# Nanobody substitutions against HmuV

The target was the hemin import ATP-binding protein HmuV from Sodalis glossinidius.

Target sequence: MSDALLHADNLHYRAGGRTLIEGVSLTLAPGEMVALIGPNGAGKSTLLRLLSGYLDPIQGQCRLQGRELAVWTAAQLARRRAVMAQQGSVAFSFRVSEVVAMARAPWSGTPATTVLAEVMTLTGCEMLASREFRRLSGGEQQRVRLAMALAQLWQQDGPEGWLFLDEPTSALDLYHQQALLRLLYQLTRAGKLAVCCILHDVNLAALWADRILLLQQGRLAASGTPAEVLTEVQLRACYQADLRVQTQQEDGVPQIYLRR

Starting nanobody, numbered sequentially along the chain: QVQLQESGGGLVQPGGSLRLSCAASGGTDRTVLMSWVRQAPGEGREWVSSIEAETGDTFYADSVKGRFTIARDNVKNTLYLLMDSLKSDDTAVYYCAKLYDNEEGELFVHWGQGTQVTVSS

Predicted structure:
Amino acid sequence: MSDALLHADNLHYRAGGRTLIEGVSLTLAPGEMVALIGPNGAGKSTLLRLLSGYLDPIQGQCRLQGRELAVWTAAQLARRRAVMAQQGSVAFSFRVSEVVAMARAPWSGTPATTVLAEVMTLTGCEMLASREFRRLSGGEQQRVRLAMALAQLWQQDGPEGWLFLDEPTSALDLYHQQALLRLLYQLTRAGKLAVCCILHDVNLAALWADRILLLQQGRLAASGTPAEVLTEVQLRACYQADLRVQTQQEDGVPQIYLRR
Amino acid sequence: QVQLQESGGGLVQPGGSLRLSCAASGGTDRTVLMSWVRQAPGEGREWVSSIEAETGDTFYADSVKGRFTIARDNVKNTLYLLMDSLKSDDTAVYYCAKLYDNEEGELFVHWGQGTQVTVSS
């Protein structure tokens, strides 16, 4: 087993007397863009919180770079993985530049001006720098939160580590959904960043993920390339929806169409 | 909910000493590190010092290294900044900051209200 990856082995989790995750095993390697999909209530956010080390499994374990997450200090973990939750708020009135700079705090020092400039340019936040974060639109806040996550993981030549995103496209129009997923995909191509992204839209997962994880009732129902996972049989079984899967002519990517 | 309250600021002569305190309360105890950050009039915020919550490791900006000491009292949940050999360019509002995991696992920073330090003859 390579010590250059995140490895989850037989994860179980319960809350409120309910089993939320049951027997999940998977790996996340730097250089991959992975989509986590499944019906509502399947346990996607819970699984993401287990993989990021926020929740402790009742059975099984996660290892990051060969070490169990439980033995990592909070500061060590913050230097290797970042989370962008579905919703978040800042309770104080800070400028965007200050909010992004705070993400460097796990590295214990004055943030390099070049890192902040690079991250803000990459995420389209440079024109927002002097504005108050809490007064931004939802889409603007999301770009700043992405900038924070990238700044948290930024090394000499870009972000390195594991980035977990919970439904980052849900509040975005088509243009911004495309722009976000293109950026995340490009960032993984250097081979040093792993992205695990919960996506509601199965078609977006099909377009951008190297691998898809299909979660159903707390279990990993399927894992593989979009073509391997996004079959009519599998999707009908998991979503209980009347649908069709067709391959896009231009790139061979499967796409899902609900039937009227 | 995290609450941070700084105290101990004031007017001091060059070469003097001062101790800042930051009382922390509320929220979960998932603290990653605590920091002091300062802001001089008309300037941006400048990181001063940090302490990692779990290891106690300390870090200092070059401008204050050897003069300032950060410490944490885990029993009182209080962060300190001991400032010696103060110079006029140490004049600033000093903020306490707490880096922590929020309820959703996302990394957040909570800031205090600040305390004024003025170094002048």

All structures and outcomes below were computed predictions, not laboratory measurements.

## Variant 1: D29F

D29F rendered the binder stickier toward the target in the prediction. Neither aspartate nor phenylalanine at this CDR1 position made a lasting target contact, so the contacts did not explain the gain. This variant became the parent sequence.

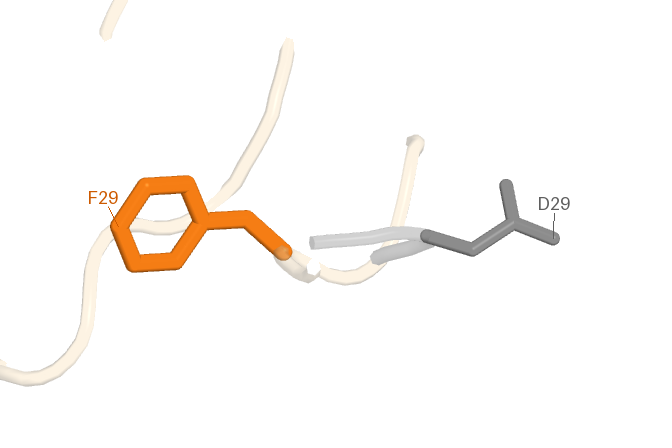
D29F, with the old binder laid onto the new pose, the old side chain gray and the new one orange, and no target residue (otherwise blue) near enough to draw. Throughout, dashed lines are the polar contacts of just the one model drawn; the text follows the consensus of the predictions, so the two can differ.

## Variant 2: F108Q

Here F108Q raised predicted binding. In CDR3, Phe108 had rested against target Ser89, whereas Gln108 lay against the neighboring Val90. Binder Glu106 also gained packing with target Val83 and Met84 and a hydrogen bond to the Ala85 backbone. A slimmer, more flexible side chain may have let the loop settle better. The substitution was kept.

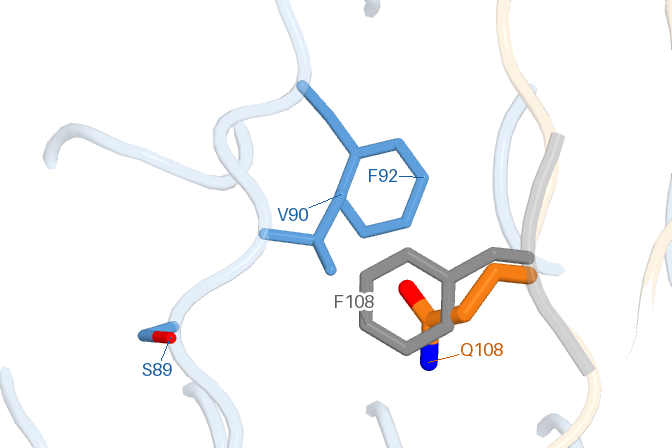
F108Q with target Ser89, Val90 and Phe92.

## Variant 3: N102D

The computed effect of N102D on binding was unfavorable. This CDR3 residue only grazed target Tyr54 in either form. Elsewhere, binder Glu103 gained a backbone hydrogen bond to Tyr54, while binder Glu106 lost its packing against target Met84. The added charge may have shifted the loop, and the parent sequence stayed unchanged.

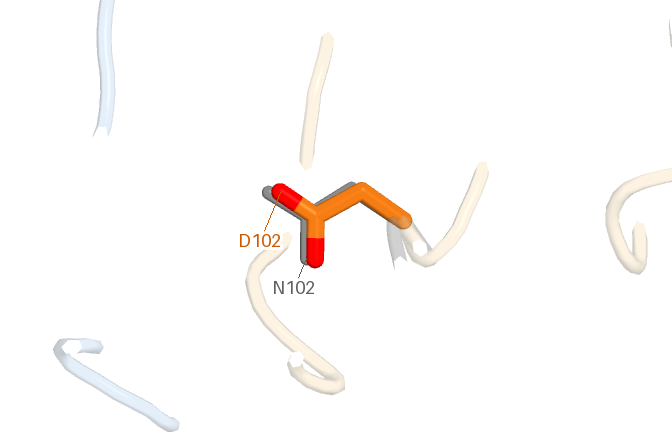
N102D, with no target residue near enough to draw.

## Variant 4: D101K

With D101K, predicted binding weakened sharply. Asp101 in CDR3 had formed a salt bridge with target Arg81, and the lysine could not be placed reliably. A positive charge facing that arginine probably turned attraction into repulsion. Asp101 was retained.

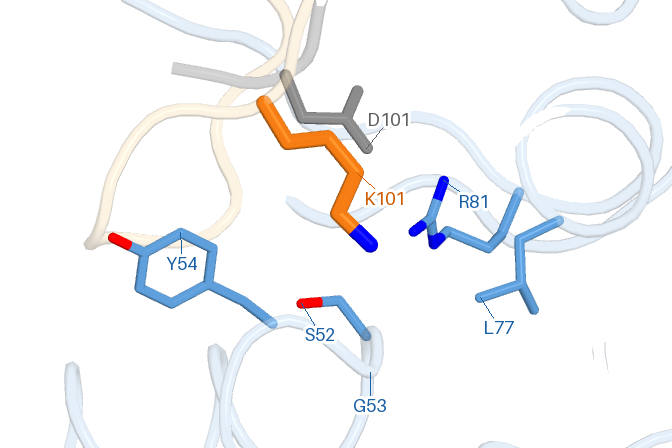
D101K with target Tyr54, Leu77 and Arg81 among the surrounding residues.

## Variant 5: E106Y

After E106Y, the binder was predicted to hold the target far more loosely than the parent sequence did. Glu106 in CDR3 had packed along target Val83, Met84 and Ala85, hydrogen-bonded to the Ala85 backbone and formed a salt bridge with Arg145. Tyrosine kept only the packing against Val83 and Ala85.

Binder Glu104 also lost its salt bridge to target Arg49 and its contact with Ala85. The carboxylate at 106 therefore seemed to anchor this stretch of loop in a way a neutral ring could not. The substitution was dropped.

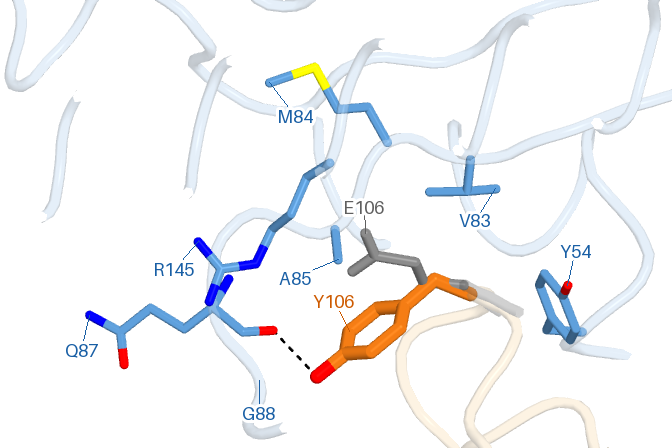
E106Y with nearby target residues, including Val83, Met84, Ala85 and Arg145.

## Variant 6: D101Y

D101Y left the modelled binder about as sticky as before. The salt bridge to target Arg81 disappeared, but Tyr101 packed against the target's helical Ala74 and Ala78 and hydrogen-bonded to their backbones. Binder Leu99 lost contact with target Ala105.

The new contacts apparently offset the losses, which suggested that lysine had suffered from more than the missing salt bridge. The parent sequence kept Asp101.

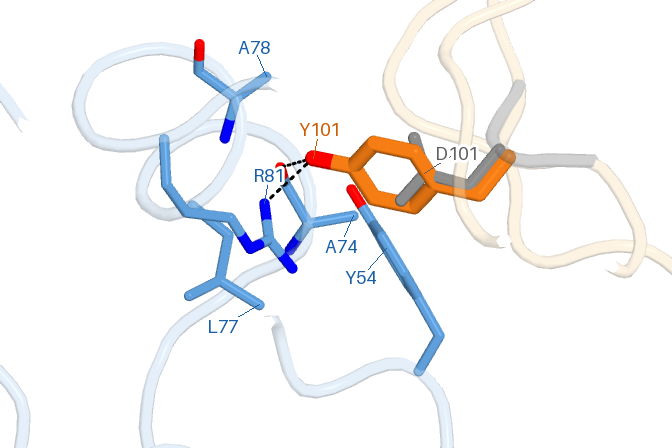
D101Y with target Tyr54, Ala74, Leu77, Ala78 and Arg81.

## Variant 7: E103R

Here E103R kept predicted binding roughly steady. Glu103 in CDR3 had only brushed target Arg49 and Tyr54, and Arg103 hydrogen-bonded to Tyr54 through its own backbone. Such a bond needs no particular side chain, which may explain why the charge reversal was tolerated. It was not carried forward.

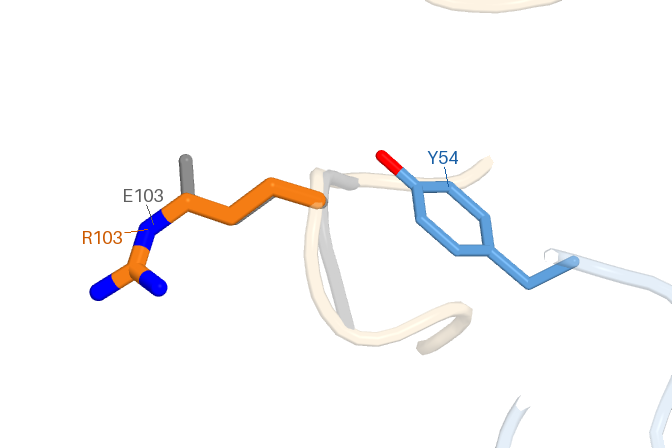
E103R with target Tyr54.

## Variant 8: T55S

The expected effect of T55S on binding was essentially null. Thr55 in CDR2 had made only glancing contact with target Thr73, and serine made no persistent contact. The lost methyl group probably contributed little, and the parent sequence stood.

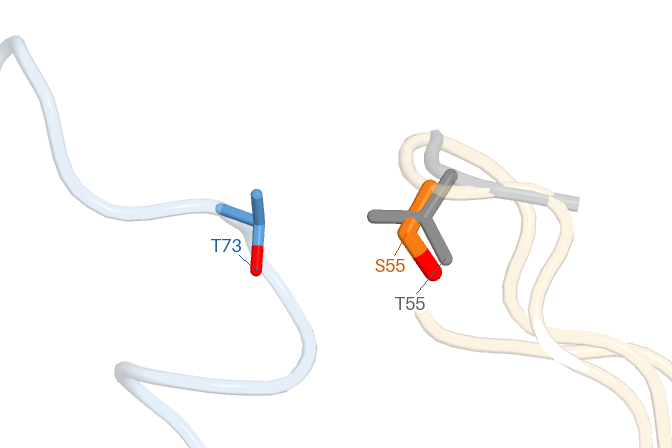
T55S with target Thr73.

## Variant 9: R30L

With R30L, computed binding weakened greatly. Arg30 in CDR1 had hydrogen-bonded to the backbone of target Trp72 and leaned against Ala74, while leucine had no dependable placement. Its shorter, nonpolar side chain cannot donate a hydrogen bond, a likely reason for the loss. Arg30 stayed.

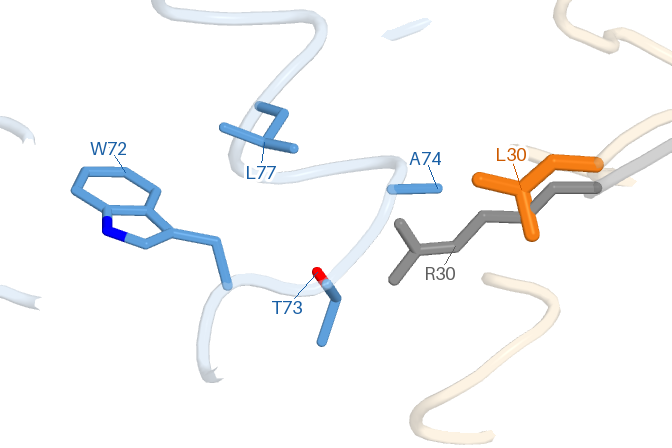
R30L with target Trp72, Thr73, Ala74 and Leu77.

## Variant 10: E54F

After E54F, the binder's predicted grip was much looser than that of the parent sequence. Glu54 in CDR2 had packed against target Thr73 and hydrogen-bonded to the backbone of Ala74, at the start of a helix. The phenylalanine's position was uncertain. Exposed backbone amides at a helix start suit a carboxylate, and a phenyl ring presumably could not fill that role. The substitution was discarded.

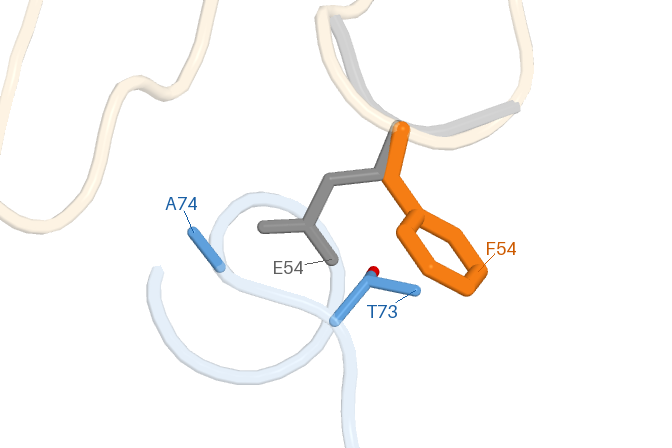
E54F with target Thr73 and Ala74.

## Variant 11: S50D

S50D made the binder less sticky in the prediction. Ser50 in CDR2 had hydrogen-bonded to target Ser108, whereas aspartate merely skimmed Ala105 and Ser108. Binder Glu106 also lost its packing with target Met84 and its bond to the Ala85 backbone.

New contacts from binder Arg30 to target Thr73 and from binder Glu103 to target Tyr54 did not compensate. The site may prefer a small neutral hydroxyl to a charge that is costly to desolvate. Ser50 was retained.

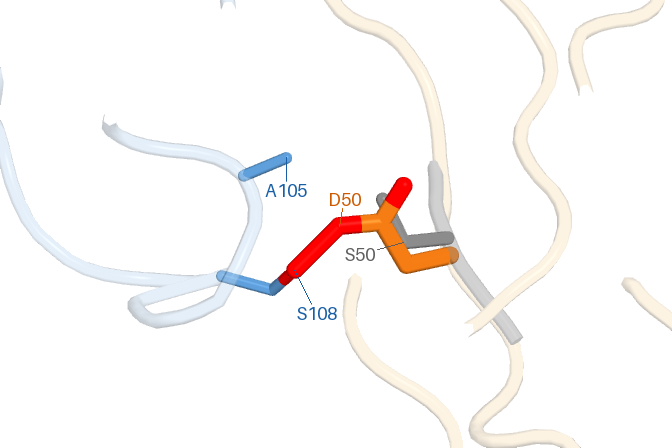
S50D with target Ala105 and Ser108.

## Variant 12: D101E

Here D101E lowered predicted binding. Glutamate preserved the salt bridge to target Arg81, and binder Glu103 gained a backbone hydrogen bond to target Tyr54, so the contacts did not account for the decline. The extra methylene may have made the same bridge more awkward to form. Since tyrosine had been tolerated, neither charge nor size alone described this position. Asp101 remained.

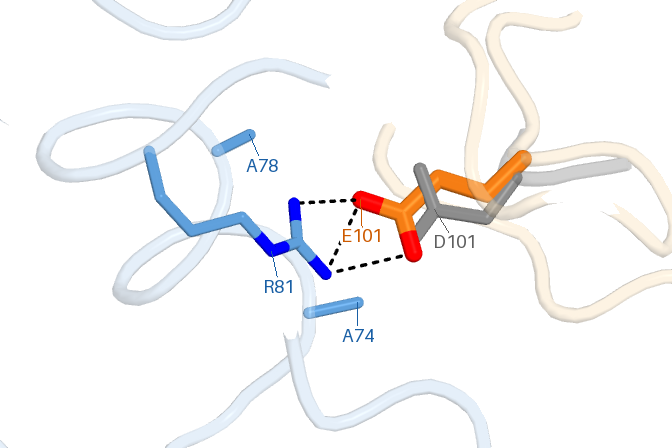
D101E with target Ala74, Ala78 and Arg81.

## Variant 13: R30Y

The modelled effect of R30Y on binding was strongly unfavorable. Tyrosine lay against target Tyr54, giving up arginine's bond to the Trp72 backbone and its packing with Ala74. Binder Val37 gained contact with target Met102, and binder Glu103 a backbone bond to Tyr54. Together with R30L, this suggested that arginine's long reach to the target backbone mattered more than added hydrophobic contact. The parent sequence was unchanged.

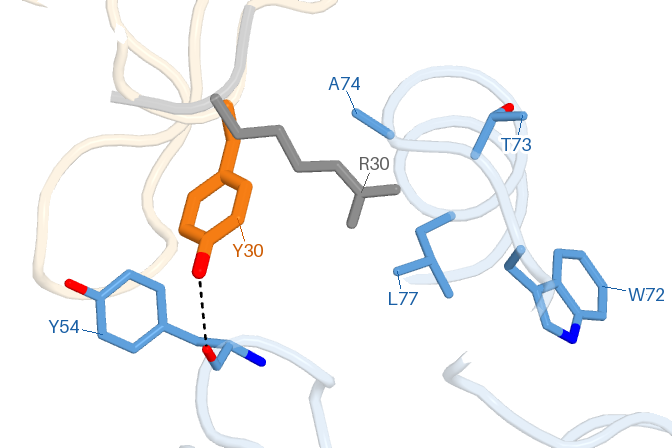
R30Y with target Tyr54, Trp72, Thr73, Ala74 and Leu77.

## Variant 14: L99W

With L99W, predicted binding improved. Leu99 in CDR3 had touched target Ala105 and Pro106, while tryptophan covered the helical Met102 and Ala105. The broad indole probably suited this nonpolar surface well enough to outweigh losses elsewhere. Binder Arg45 lost contact with target Glu98, and binder Glu106 lost its Met84 packing and Ala85 backbone bond. The substitution was kept.

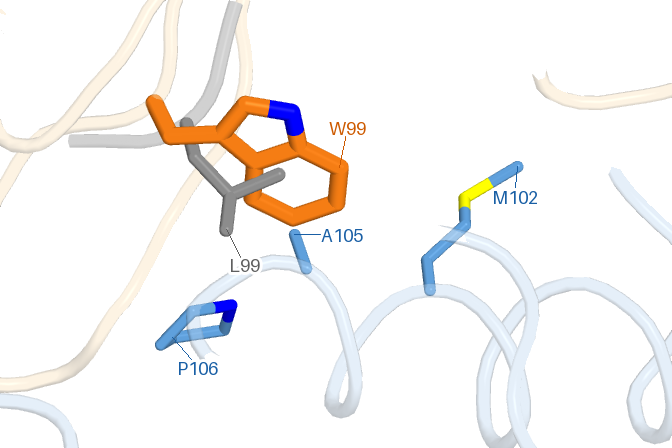
L99W with target Met102, Ala105 and Pro106.

## Final design: D29F, F108Q and L99W

The best design combined these substitutions. It was predicted to bind far better than the starting nanobody, and its interface was modelled with confidence.

Final sequence: QVQLQESGGGLVQPGGSLRLSCAASGGTFRTVLMSWVRQAPGEGREWVSSIEAETGDTFYADSVKGRFTIARDNVKNTLYLLMDSLKSDDTAVYYCAKWYDNEEGELQVHWGQGTQVTVSS

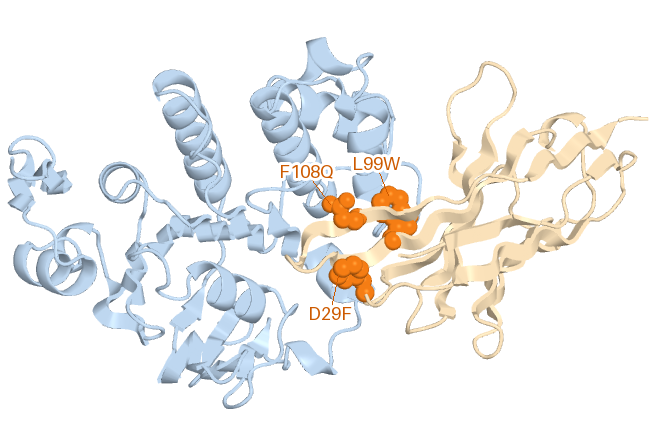
The final complex, with the target pale blue, the binder pale orange and the D29F, F108Q and L99W side chains as orange spheres.

## What HmuV wanted from a binder

The predictions favored acidic side chains facing the target's arginines: binder Glu106 with Arg145, Asp101 with Arg81, and the untested Glu52 and Glu104 with Arg79 and Arg49. Tyrosine was an acceptable alternative at 101. They also favored binder Arg30 and Glu54 for hydrogen bonds to the target backbone at Trp72 and Ala74.

For nonpolar contact, they favored a large aromatic at binder position 99 against target Met102 and Ala105. The binder's framework Trp111, never varied, covered target Phe92, Phe94 and Met102. Binder Phe29 and Gln108 were preferred too, although neither held a steady contact in the final complex.

The choices to avoid in the binder were leucine or tyrosine at 30, aromatic replacements for Glu54 or Glu106, lysine or glutamate at 101, and aspartate at 50 or 102. Negative charge appeared useful only where it met a suitable partner at a suitable distance.